# Antibody variants against acyl carrier protein

Our target is a bacterial acyl carrier protein: MSVEEEVKEAIVQTLSVKPEEVKVEEKLSDSLGVDSTEMVDLTVALEKKFGVKIDAKEITKSSSPQEIVTLIESKKAAS

We start from this antibody Fv, with its heavy (HC) and light (LC) chains each numbered sequentially: VH: QVQLVQSGAEVKKPGSSVKVSCKASGGSIINMNISWVRQAPGQGLEYLGYIRTFLDLIRYNQKFKGRVTITADKSTSTAYMELSSLRSEDTAVYYCARIRLGFRKSDDDDYWGQGTMVTVSS VL: DVVMTQSPLSLPVTLGQPASISCRSSQSLVDSEGDNDLYWFQQRPGQSPRRLIYKASNRASGVPDRFSGSGSGTDFTLKISRVEAEDVGVYYCMQSINTQFTFGQGTKLEIK

Predicted structure:
């Protein structure tokens, strides 16, 4: 699976949303109304799925799924 | 349509433990955030903790740290909450629930179990 | 620990009149993005709670527009513009900051 497909899967599973509700270019806060607790839990999910460390400031609910993909790809290239 | 069905009422002695079950029917708990909330007779709501079952990620209300254990069995679609070292002030109705915190266009409803009365008396 | 304090605890209201419920938190509920992690729930007699308001001011699906939420930081208000008979029940604010959830004590709304 691509990094984008895996990021979308993590969002769907962590936030209990449908795949069509995940808008790749929209902020999570705009598309899904993510609260701070949901964002913390999503960050944990992404760290587990990709085996990377993500600081709280690197991904926020103002991040889009596309921005999360870019961050994950960057971290995988550096390792 | 998903329903959360809880185990029946219990009467317990002080110092013992209780384990309440919460089974999903009409669906699976695997992608759910299952919360546990209690309400003492004539009192308000009190949050105990939650589990994000897919991640096996559990977060407890710090007030109950060391006394509450939350688990889930994905194969039976059942979540559990165990409260140990029971005291009379633990007498309450215990609810399991899937509570939405953000916005969702579909499936935006909360699901609440029917509640389980736990009575702690000597 | 974040403490949530509601006032009044008992609110008798005449049908058709407005109602206002206050919720104060012991610390700011504003996150780094400017959102308030504050929720309002309604519990009708004999029923499970239901969510009315999320992020301080947004109505949940199916909630009548006579309900509105406002406030920021530590001070929040739930308003009902015209109280109806089905609005009888207990109203709770809840905060969700830092994965630690706490409810206010509840406000019992009654028709006088």
């Amino acid at each position: 699976m691509s990094v984008e497909e895996e990021v979308k899967e993590a969002i769907v599973q962590t936030l209990s949303v449908k795949p069509e509700e995940v808008k790749v270019e929209e902020k999570l806060s705009d598309s899904l109304g993510v609260d701070s607790t949901e964002m913390v839990d999503l960050t944990v999910a992404l760290e587990k799925k990709f085996g990377v460390k993500i600081d709280a400031k690197e991904i926020t609910k103002s991040s889009s799924p596309q921005e999360i993909v870019t961050l994950i790809e960057s971290k995988k290239a550096a390792s | 349509q998903v329903q959360l069905v809880q185990s029946g009422a219990e009467v317990k002695k002080p110092g013992s433990s209780v384990k309440v079950s919460c089974k999903a029917s009409g669906g699976s708990i695997i992608n759910m955030n299952i919360s546990w909330v209690r309400q003492a007779p004539g009192q308000g709501l009190e949050y105990l903790g939650y589990i994000r079952t897919f991640l096996d990620l559990i977060r407890y209300n710090q007030k109950f740290k060391g006394r509450v254990t939350i688990t889930a069995d994905k194969s039976t679609s059942t979540a559990y909450m165990e409260l140990s070292s029971l005291r009379s002030e633990d007498t309450a109705v215990y609810y399991c629930a899937r509570i939405r915190l953000g916005f969702r266009k579909s499936d935006d409803d909360d699901y609440w179990g029917q509640g389980t009365m736990v009575t702690v008396s000597s | 620990d974040v403490v949530m304090t509601q006032s009044p605890l008992s609110l008798p209201v005449t049908l058709g009149q407005p109602a206002s419920i206050s919720c104060r938190s012991s610390q700011s509920l504003v996150d780094s993005e400017g959102d308030n992690d504050l929720y309002w729930f309604q519990q009708r007699p004999g029923q499970s709670p239901r969510r009315l308001i999320y992020k301080a001011s947004n109505r949940a699906s199916g909630v009548p527009d006579r309900f509105s939420g406002s406030g920021s930081g530590t001070d929040f208000t739930l308003k009902i513009s015209r109280v109806e008979a089905e609005d009888v029940g207990v109203y709770y604010c809840m905060q969700s900051i830092n994965t630690q959830f706490t409810f206010g004590q509840g406000t019992k709304l009654e028709i006088k």

All the structures and binding changes here come from computer predictions of the interface, and none is measured.

## HC Y50W, L55V and G102A

Our first mutant, HC Y50W, L55V and G102A, scores far below the start, which remains the current lead. Tryptophan at HC 50 still touches target T37 but loses the tyrosine's hydrogen bond to target D41. At HC 55, valine lies against target D41 and V44, giving up A45 and a backbone hydrogen bond to K48. HC A102 picks up target V34. The lost bonds are plausible causes, though we cannot separate the three mutations.

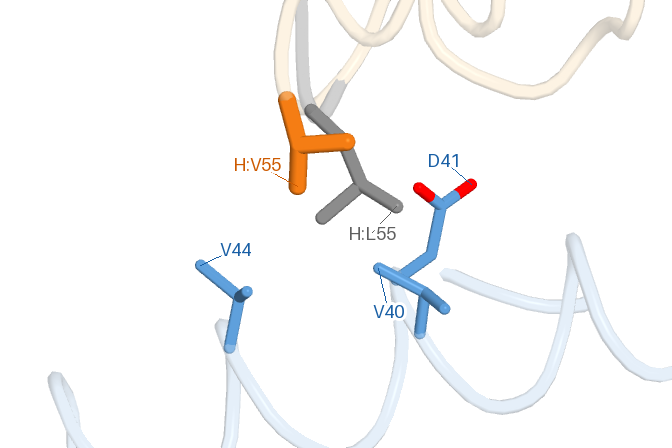
HC L55V near target V40, D41 and V44, with the old binder laid onto the new pose, the old side chain gray, the new one orange and target residues blue. In every panel, a dashed line is a polar contact in that particular model; the description keeps to bonds found in a majority of the models.

## LC Y39F and I97G

With LC Y39F and I97G, predicted affinity is about unchanged, and we keep the current lead. Removing the hydroxyl of LC Y39 removes its hydrogen bond to target D35, while LC 97 only grazes the target with either residue. That bond may be dispensable, or a new contact between HC L101 and target E38 may compensate.

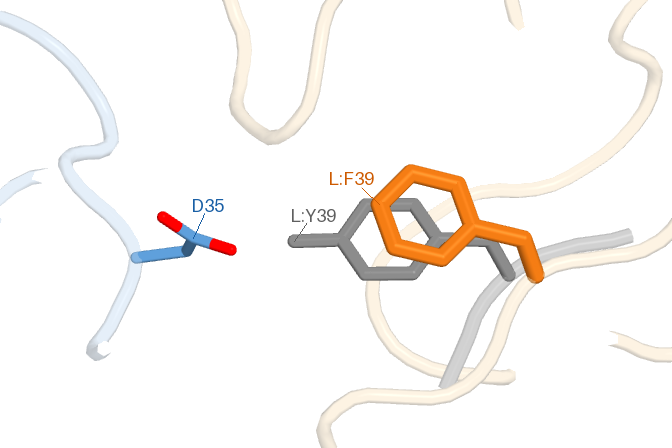
LC Y39F beside target D35.

## HC R59Y and S106F

Together, HC R59Y and S106F are predicted to diminish binding, so neither is kept. A neutral tyrosine cannot replace the arginine's salt bridge to target D41. Phenylalanine at HC 106 rests on target E21 and L32, without the serine's hydrogen bonds to E21. The pose also shifts, and HC Y50 lets go of target D41. Two target carboxylates thus lose polar partners, which may explain the decline.

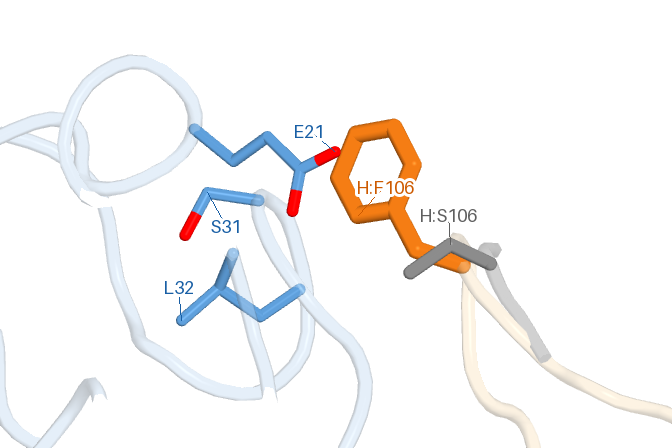
HC S106F near target E21, S31 and L32, with the old binder laid onto the new pose.

## HC R52H and R100N, LC E33F

Next come HC R52H, HC R100N and LC E33F, and predicted affinity falls. Histidine keeps the hydrogen bond to the target T14 backbone but loses the salt bridge to D41. Asparagine, much shorter than arginine, no longer reaches the backbone of target L15 and S16. LC F33 trades hydrogen bonds to target T60 and S62 for broader packing. Any of these losses could matter, and the current lead stands.

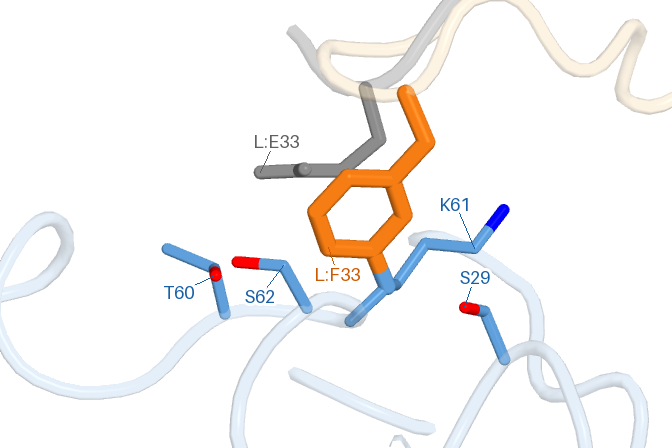
LC E33F among target S29, T60, K61 and S62.

## HC R59M, LC S96G

The mutant carrying HC R59M and LC S96G is expected to be a much weaker binder, and we set it aside. Methionine has no charge to offer target D41, and HC Y50 again loses that residue too. Perhaps HC R59 helps hold this arrangement together. Meanwhile, glycine at LC 96 gives up hydrogen bonds to target D35 and T37, so both chains lose attachments.

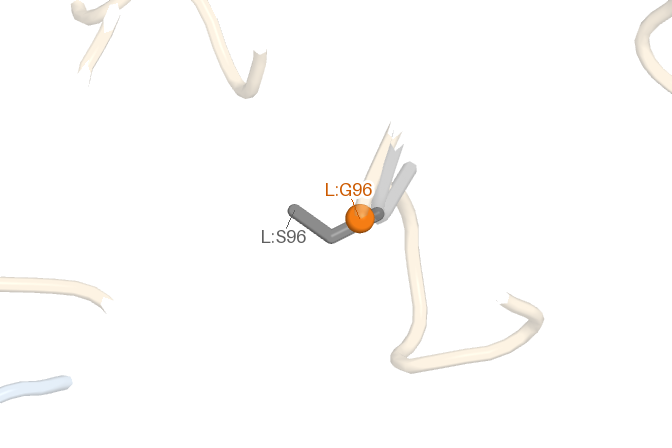
LC S96G, with the old binder laid onto the new pose and no target residue near enough to draw.

## HC L55Y, LC S96T

Now take HC L55Y with LC S96T: predicted affinity rises, and this mutant becomes the current lead. In CDR-H2, tyrosine preserves the leucine's contacts with target A45 and K48 and adds a hydrogen bond to Q13. A long ring with a polar tip seems well suited to spanning these helical residues. LC T96 keeps the bond to target D35 but loses the one to T37, making tyrosine the likelier contributor, though it is not tested alone.

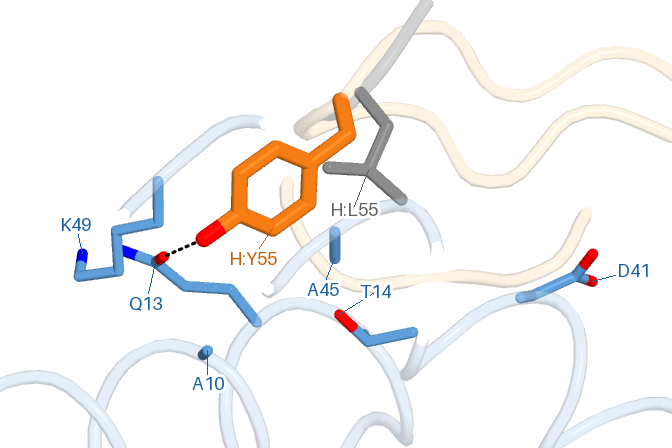
HC L55Y among target A10, Q13, T14, D41, A45 and K49.

## HC R52L and L57I

Adding HC R52L and L57I is predicted to boost binding, and both enter the current lead. Leucine simply rests on target T14, surrendering the arginine's hydrogen bond there and its salt bridge to D41. Isoleucine at HC 57 adds target A45 to the contacts with D41 and V44, and HC Y55 settles against target A10 and K48. Wider packing may outweigh the lost polar bonds.

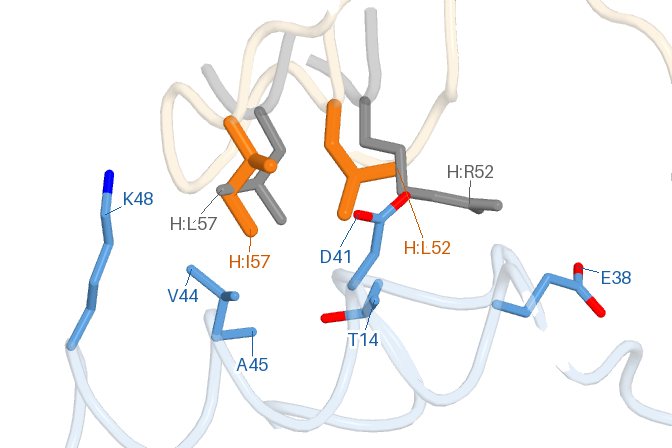
HC L57I and R52L near target T14, E38, D41, V44, A45 and K48.

## HC F54I, LC E33D

A mutant with HC F54I and LC E33D scores about level with the current lead and is not carried forward. Isoleucine covers target Q13 as phenylalanine does, suggesting that a ring is optional here. The shorter aspartate at LC 33 keeps target K61 and S62 but loses its hydrogen bond to T60, at no evident net cost.

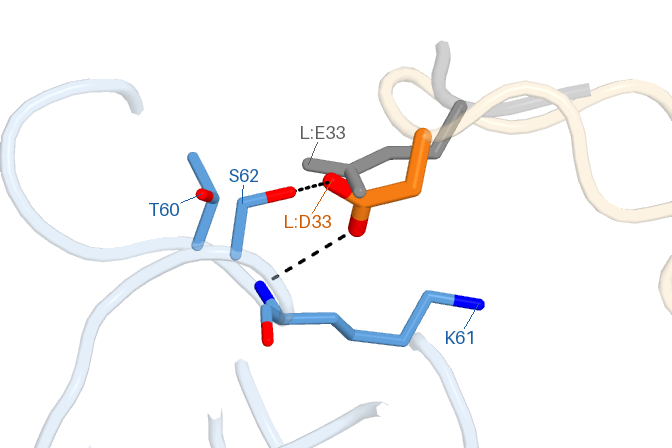
LC E33D beside target T60, K61 and S62.

## HC Y50K and R98Q

What about HC Y50K and R98Q? This mutant scores below the current lead, so we drop it. Lysine forms a salt bridge with target D41, and glutamine hydrogen-bonds to target S16, which the arginine only brushes. Both look attractive, so the contacts do not readily explain the result. Possibly the tyrosine's combination of packing and hydrogen bonding suits target D41 better than a flexible charge.

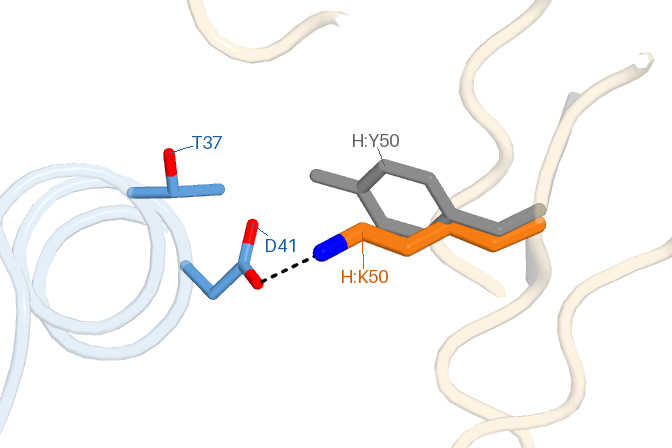
HC Y50K beside target T37 and D41.

## HC F54Y, LC T96S

With HC F54Y and LC T96S, predicted affinity falls, and the current lead stays. Each mutation adds a hydrogen bond, HC Y54 to target E9 and LC S96 to target D35. But neighboring HC Y55 loses its hold on target Q13 and its packing against K48. A new bond, it seems, can come at a neighbor's expense.

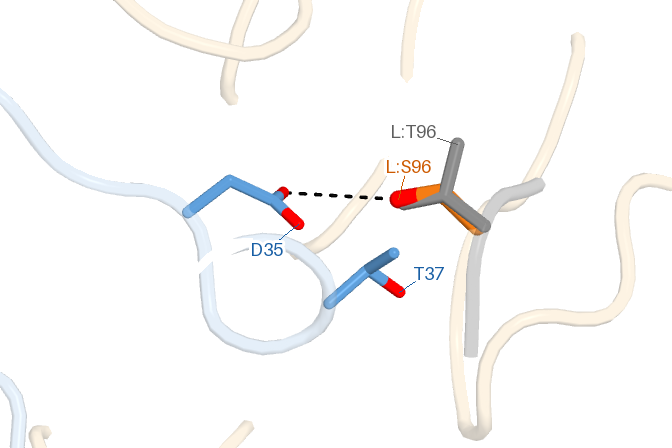
LC T96S beside target D35 and T37.

## HC Y55N and F103I, LC D37L

Combining HC Y55N, HC F103I and LC D37L is predicted to diminish binding, and none is retained. Asparagine keeps the backbone bond to target K48 but loses the tyrosine's packing across A10, Q13, A45 and K48, along with the Q13 hydrogen bond. HC 103 keeps its backbone bond to target G33. LC L37 removes a like charge near target D35 but sacrifices a hydrogen bond to S36. Losing the ring is a likely contributor.

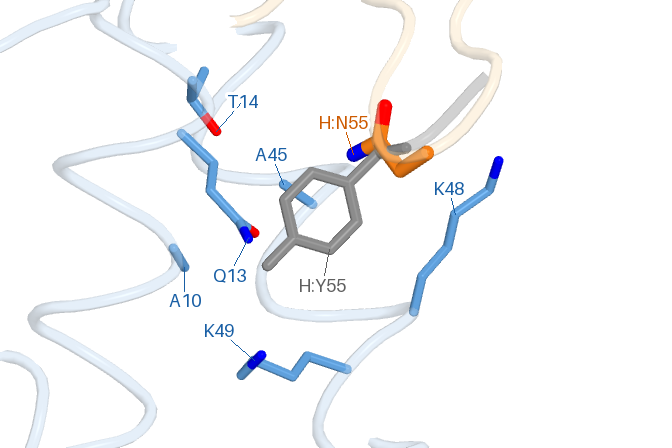
HC Y55N among target A10, Q13, T14, A45, K48 and K49.

## HC S106R, LC D35A

HC S106R and LC D35A leave predicted affinity roughly where it is, so the current lead is unchanged. Arginine turns a hydrogen bond with target E21 into a salt bridge, though it also approaches the positive target K18. On the LC, alanine gives up a salt bridge to target K61. These effects may cancel, or each may be small.

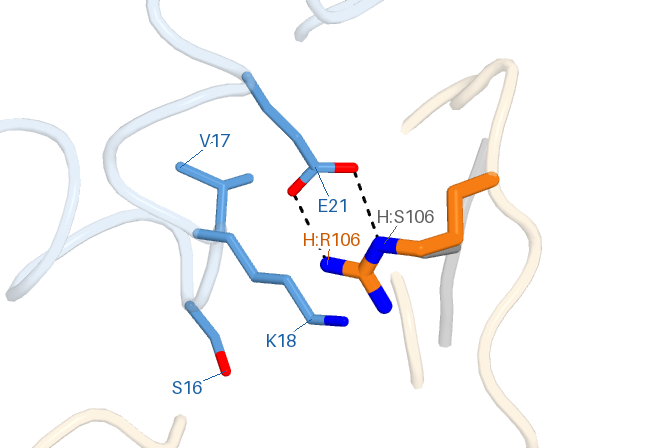
HC S106R near target S16, V17, K18 and E21.

## HC L52R and T53V, LC T96S

The mutant with HC L52R, HC T53V and LC T96S is expected to be a stronger binder, and it becomes the current lead. Arginine restores the salt bridge to target D41 and the hydrogen bond to the T14 backbone, now alongside HC Y55 and I57. This suggests that the earlier gain owes more to HC L57I than to R52L, though no mutant isolates either. HC 53 makes no lasting target contact before or after, so any effect is probably indirect. LC 96 keeps its backbone bond to target T37, and HC Y55 adds target K49.

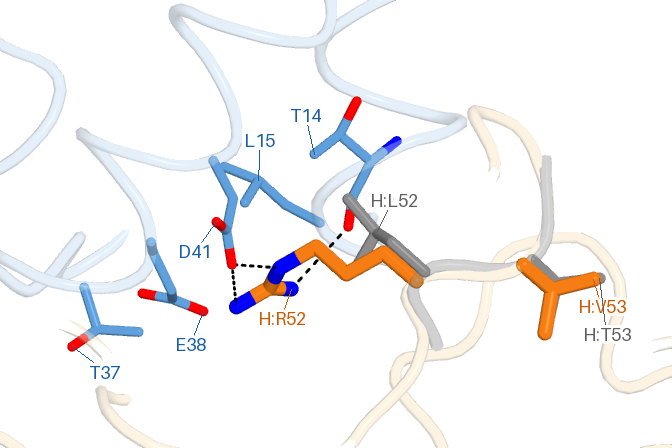
HC L52R and T53V with target T14, L15, T37, E38 and D41.

## HC Y50L, LC N98Y

Pairing HC Y50L with LC N98Y gives a mutant that scores below the current lead, and we leave it. Leucine has no hydroxyl and loses both the hydrogen bond and the packing at target D41. LC 98 goes from grazing target T37 to no consistent contact, while adjacent LC T99 loses its bond to target T37 and its contact with V40. Either site could be responsible.

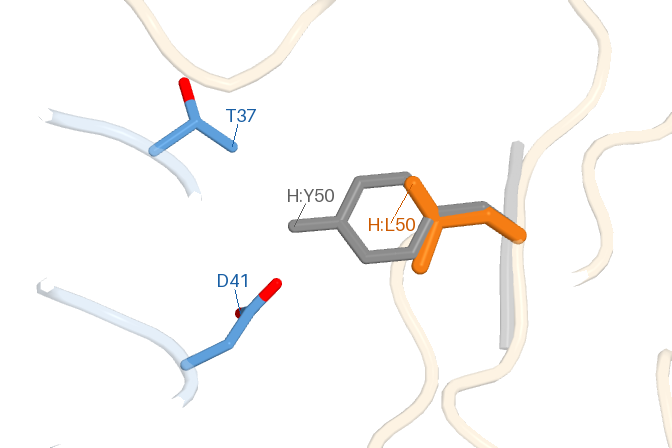
HC Y50L beside target T37 and D41.

## HC F54N and F103A

HC F54N and F103A are predicted to diminish binding, so we keep the current lead. Asparagine still touches target Q13, and HC 103 exchanges packing on target G33 for a backbone hydrogen bond. HC I57 also loses target A45. The contacts give no clear explanation, although replacing two rings removes considerable nonpolar surface.

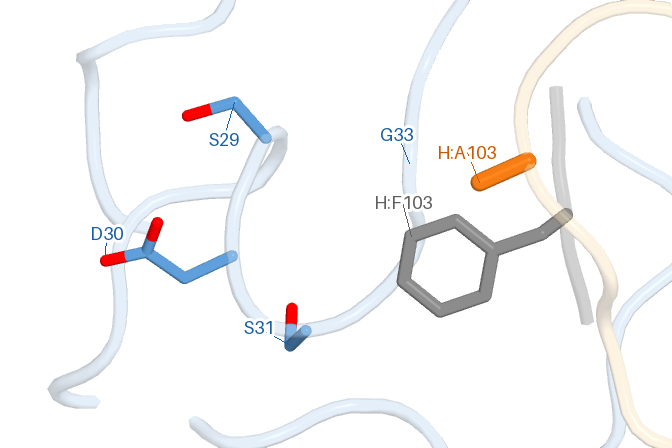
HC F103A near target S29, D30, S31 and G33.

## HC F103G and K105E

With HC F103G and K105E, predicted affinity holds about steady, and the current lead remains. Glycine, like alanine, bonds to target G33 through its backbone. HC K105 only skims target E21, and glutamate makes no stable contact. Since the ring at HC 103 can go here without net cost, F54N becomes the likelier cause of the previous decline.

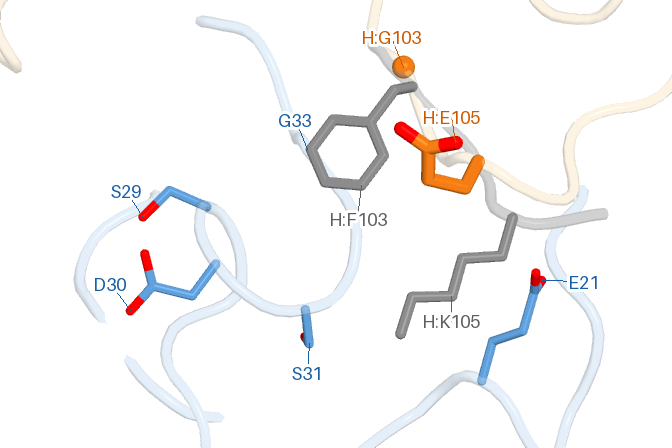
HC F103G and K105E near target E21, S29, D30, S31 and G33.

## HC T53V, L55Y and L57I

The best design overall differs from the start by HC T53V, L55Y and L57I, all in CDR-H2, with HC 52 and LC 96 back at their starting residues. It is expected to be a much stronger binder than the start, and its interface is predicted with confidence.

Here is its sequence: VH: QVQLVQSGAEVKKPGSSVKVSCKASGGSIINMNISWVRQAPGQGLEYLGYIRVFYDIIRYNQKFKGRVTITADKSTSTAYMELSSLRSEDTAVYYCARIRLGFRKSDDDDYWGQGTMVTVSS VL: DVVMTQSPLSLPVTLGQPASISCRSSQSLVDSEGDNDLYWFQQRPGQSPRRLIYKASNRASGVPDRFSGSGSGTDFTLKISRVEAEDVGVYYCMQSINTQFTFGQGTKLEIK

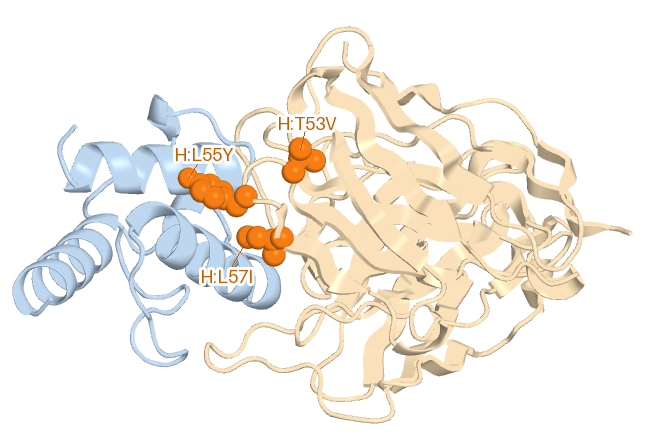
The whole final complex, with the target pale blue, the binder pale orange and the side chains that differ from the start as orange spheres.

So what does this target want? Bearing in mind that every mutation comes with others, the predictions favor surrounding target D41 with a tyrosine at HC 50 and arginines at HC 52 and 59. Beside them, they favor tyrosine at HC 55, spanning target Q13 and A45 through K49, isoleucine at HC 57 against target V44 and A45, and a nonpolar side chain at HC 54.

The modelled interface also rests on arginines at HC 100 and 104, which meet the target backbone and, for HC 104, target E38. The LC supplies a small hydroxyl residue at position 96 near target T37 and acidic residues around target K61. The predictions tolerate some variation at HC 103, 105 and 106 and at LC 33, 35, 39 and 97. They disfavor mutants that replace HC Y50 or R59, shrink HC 55, put a polar group at HC 54 or reduce LC 96 to glycine.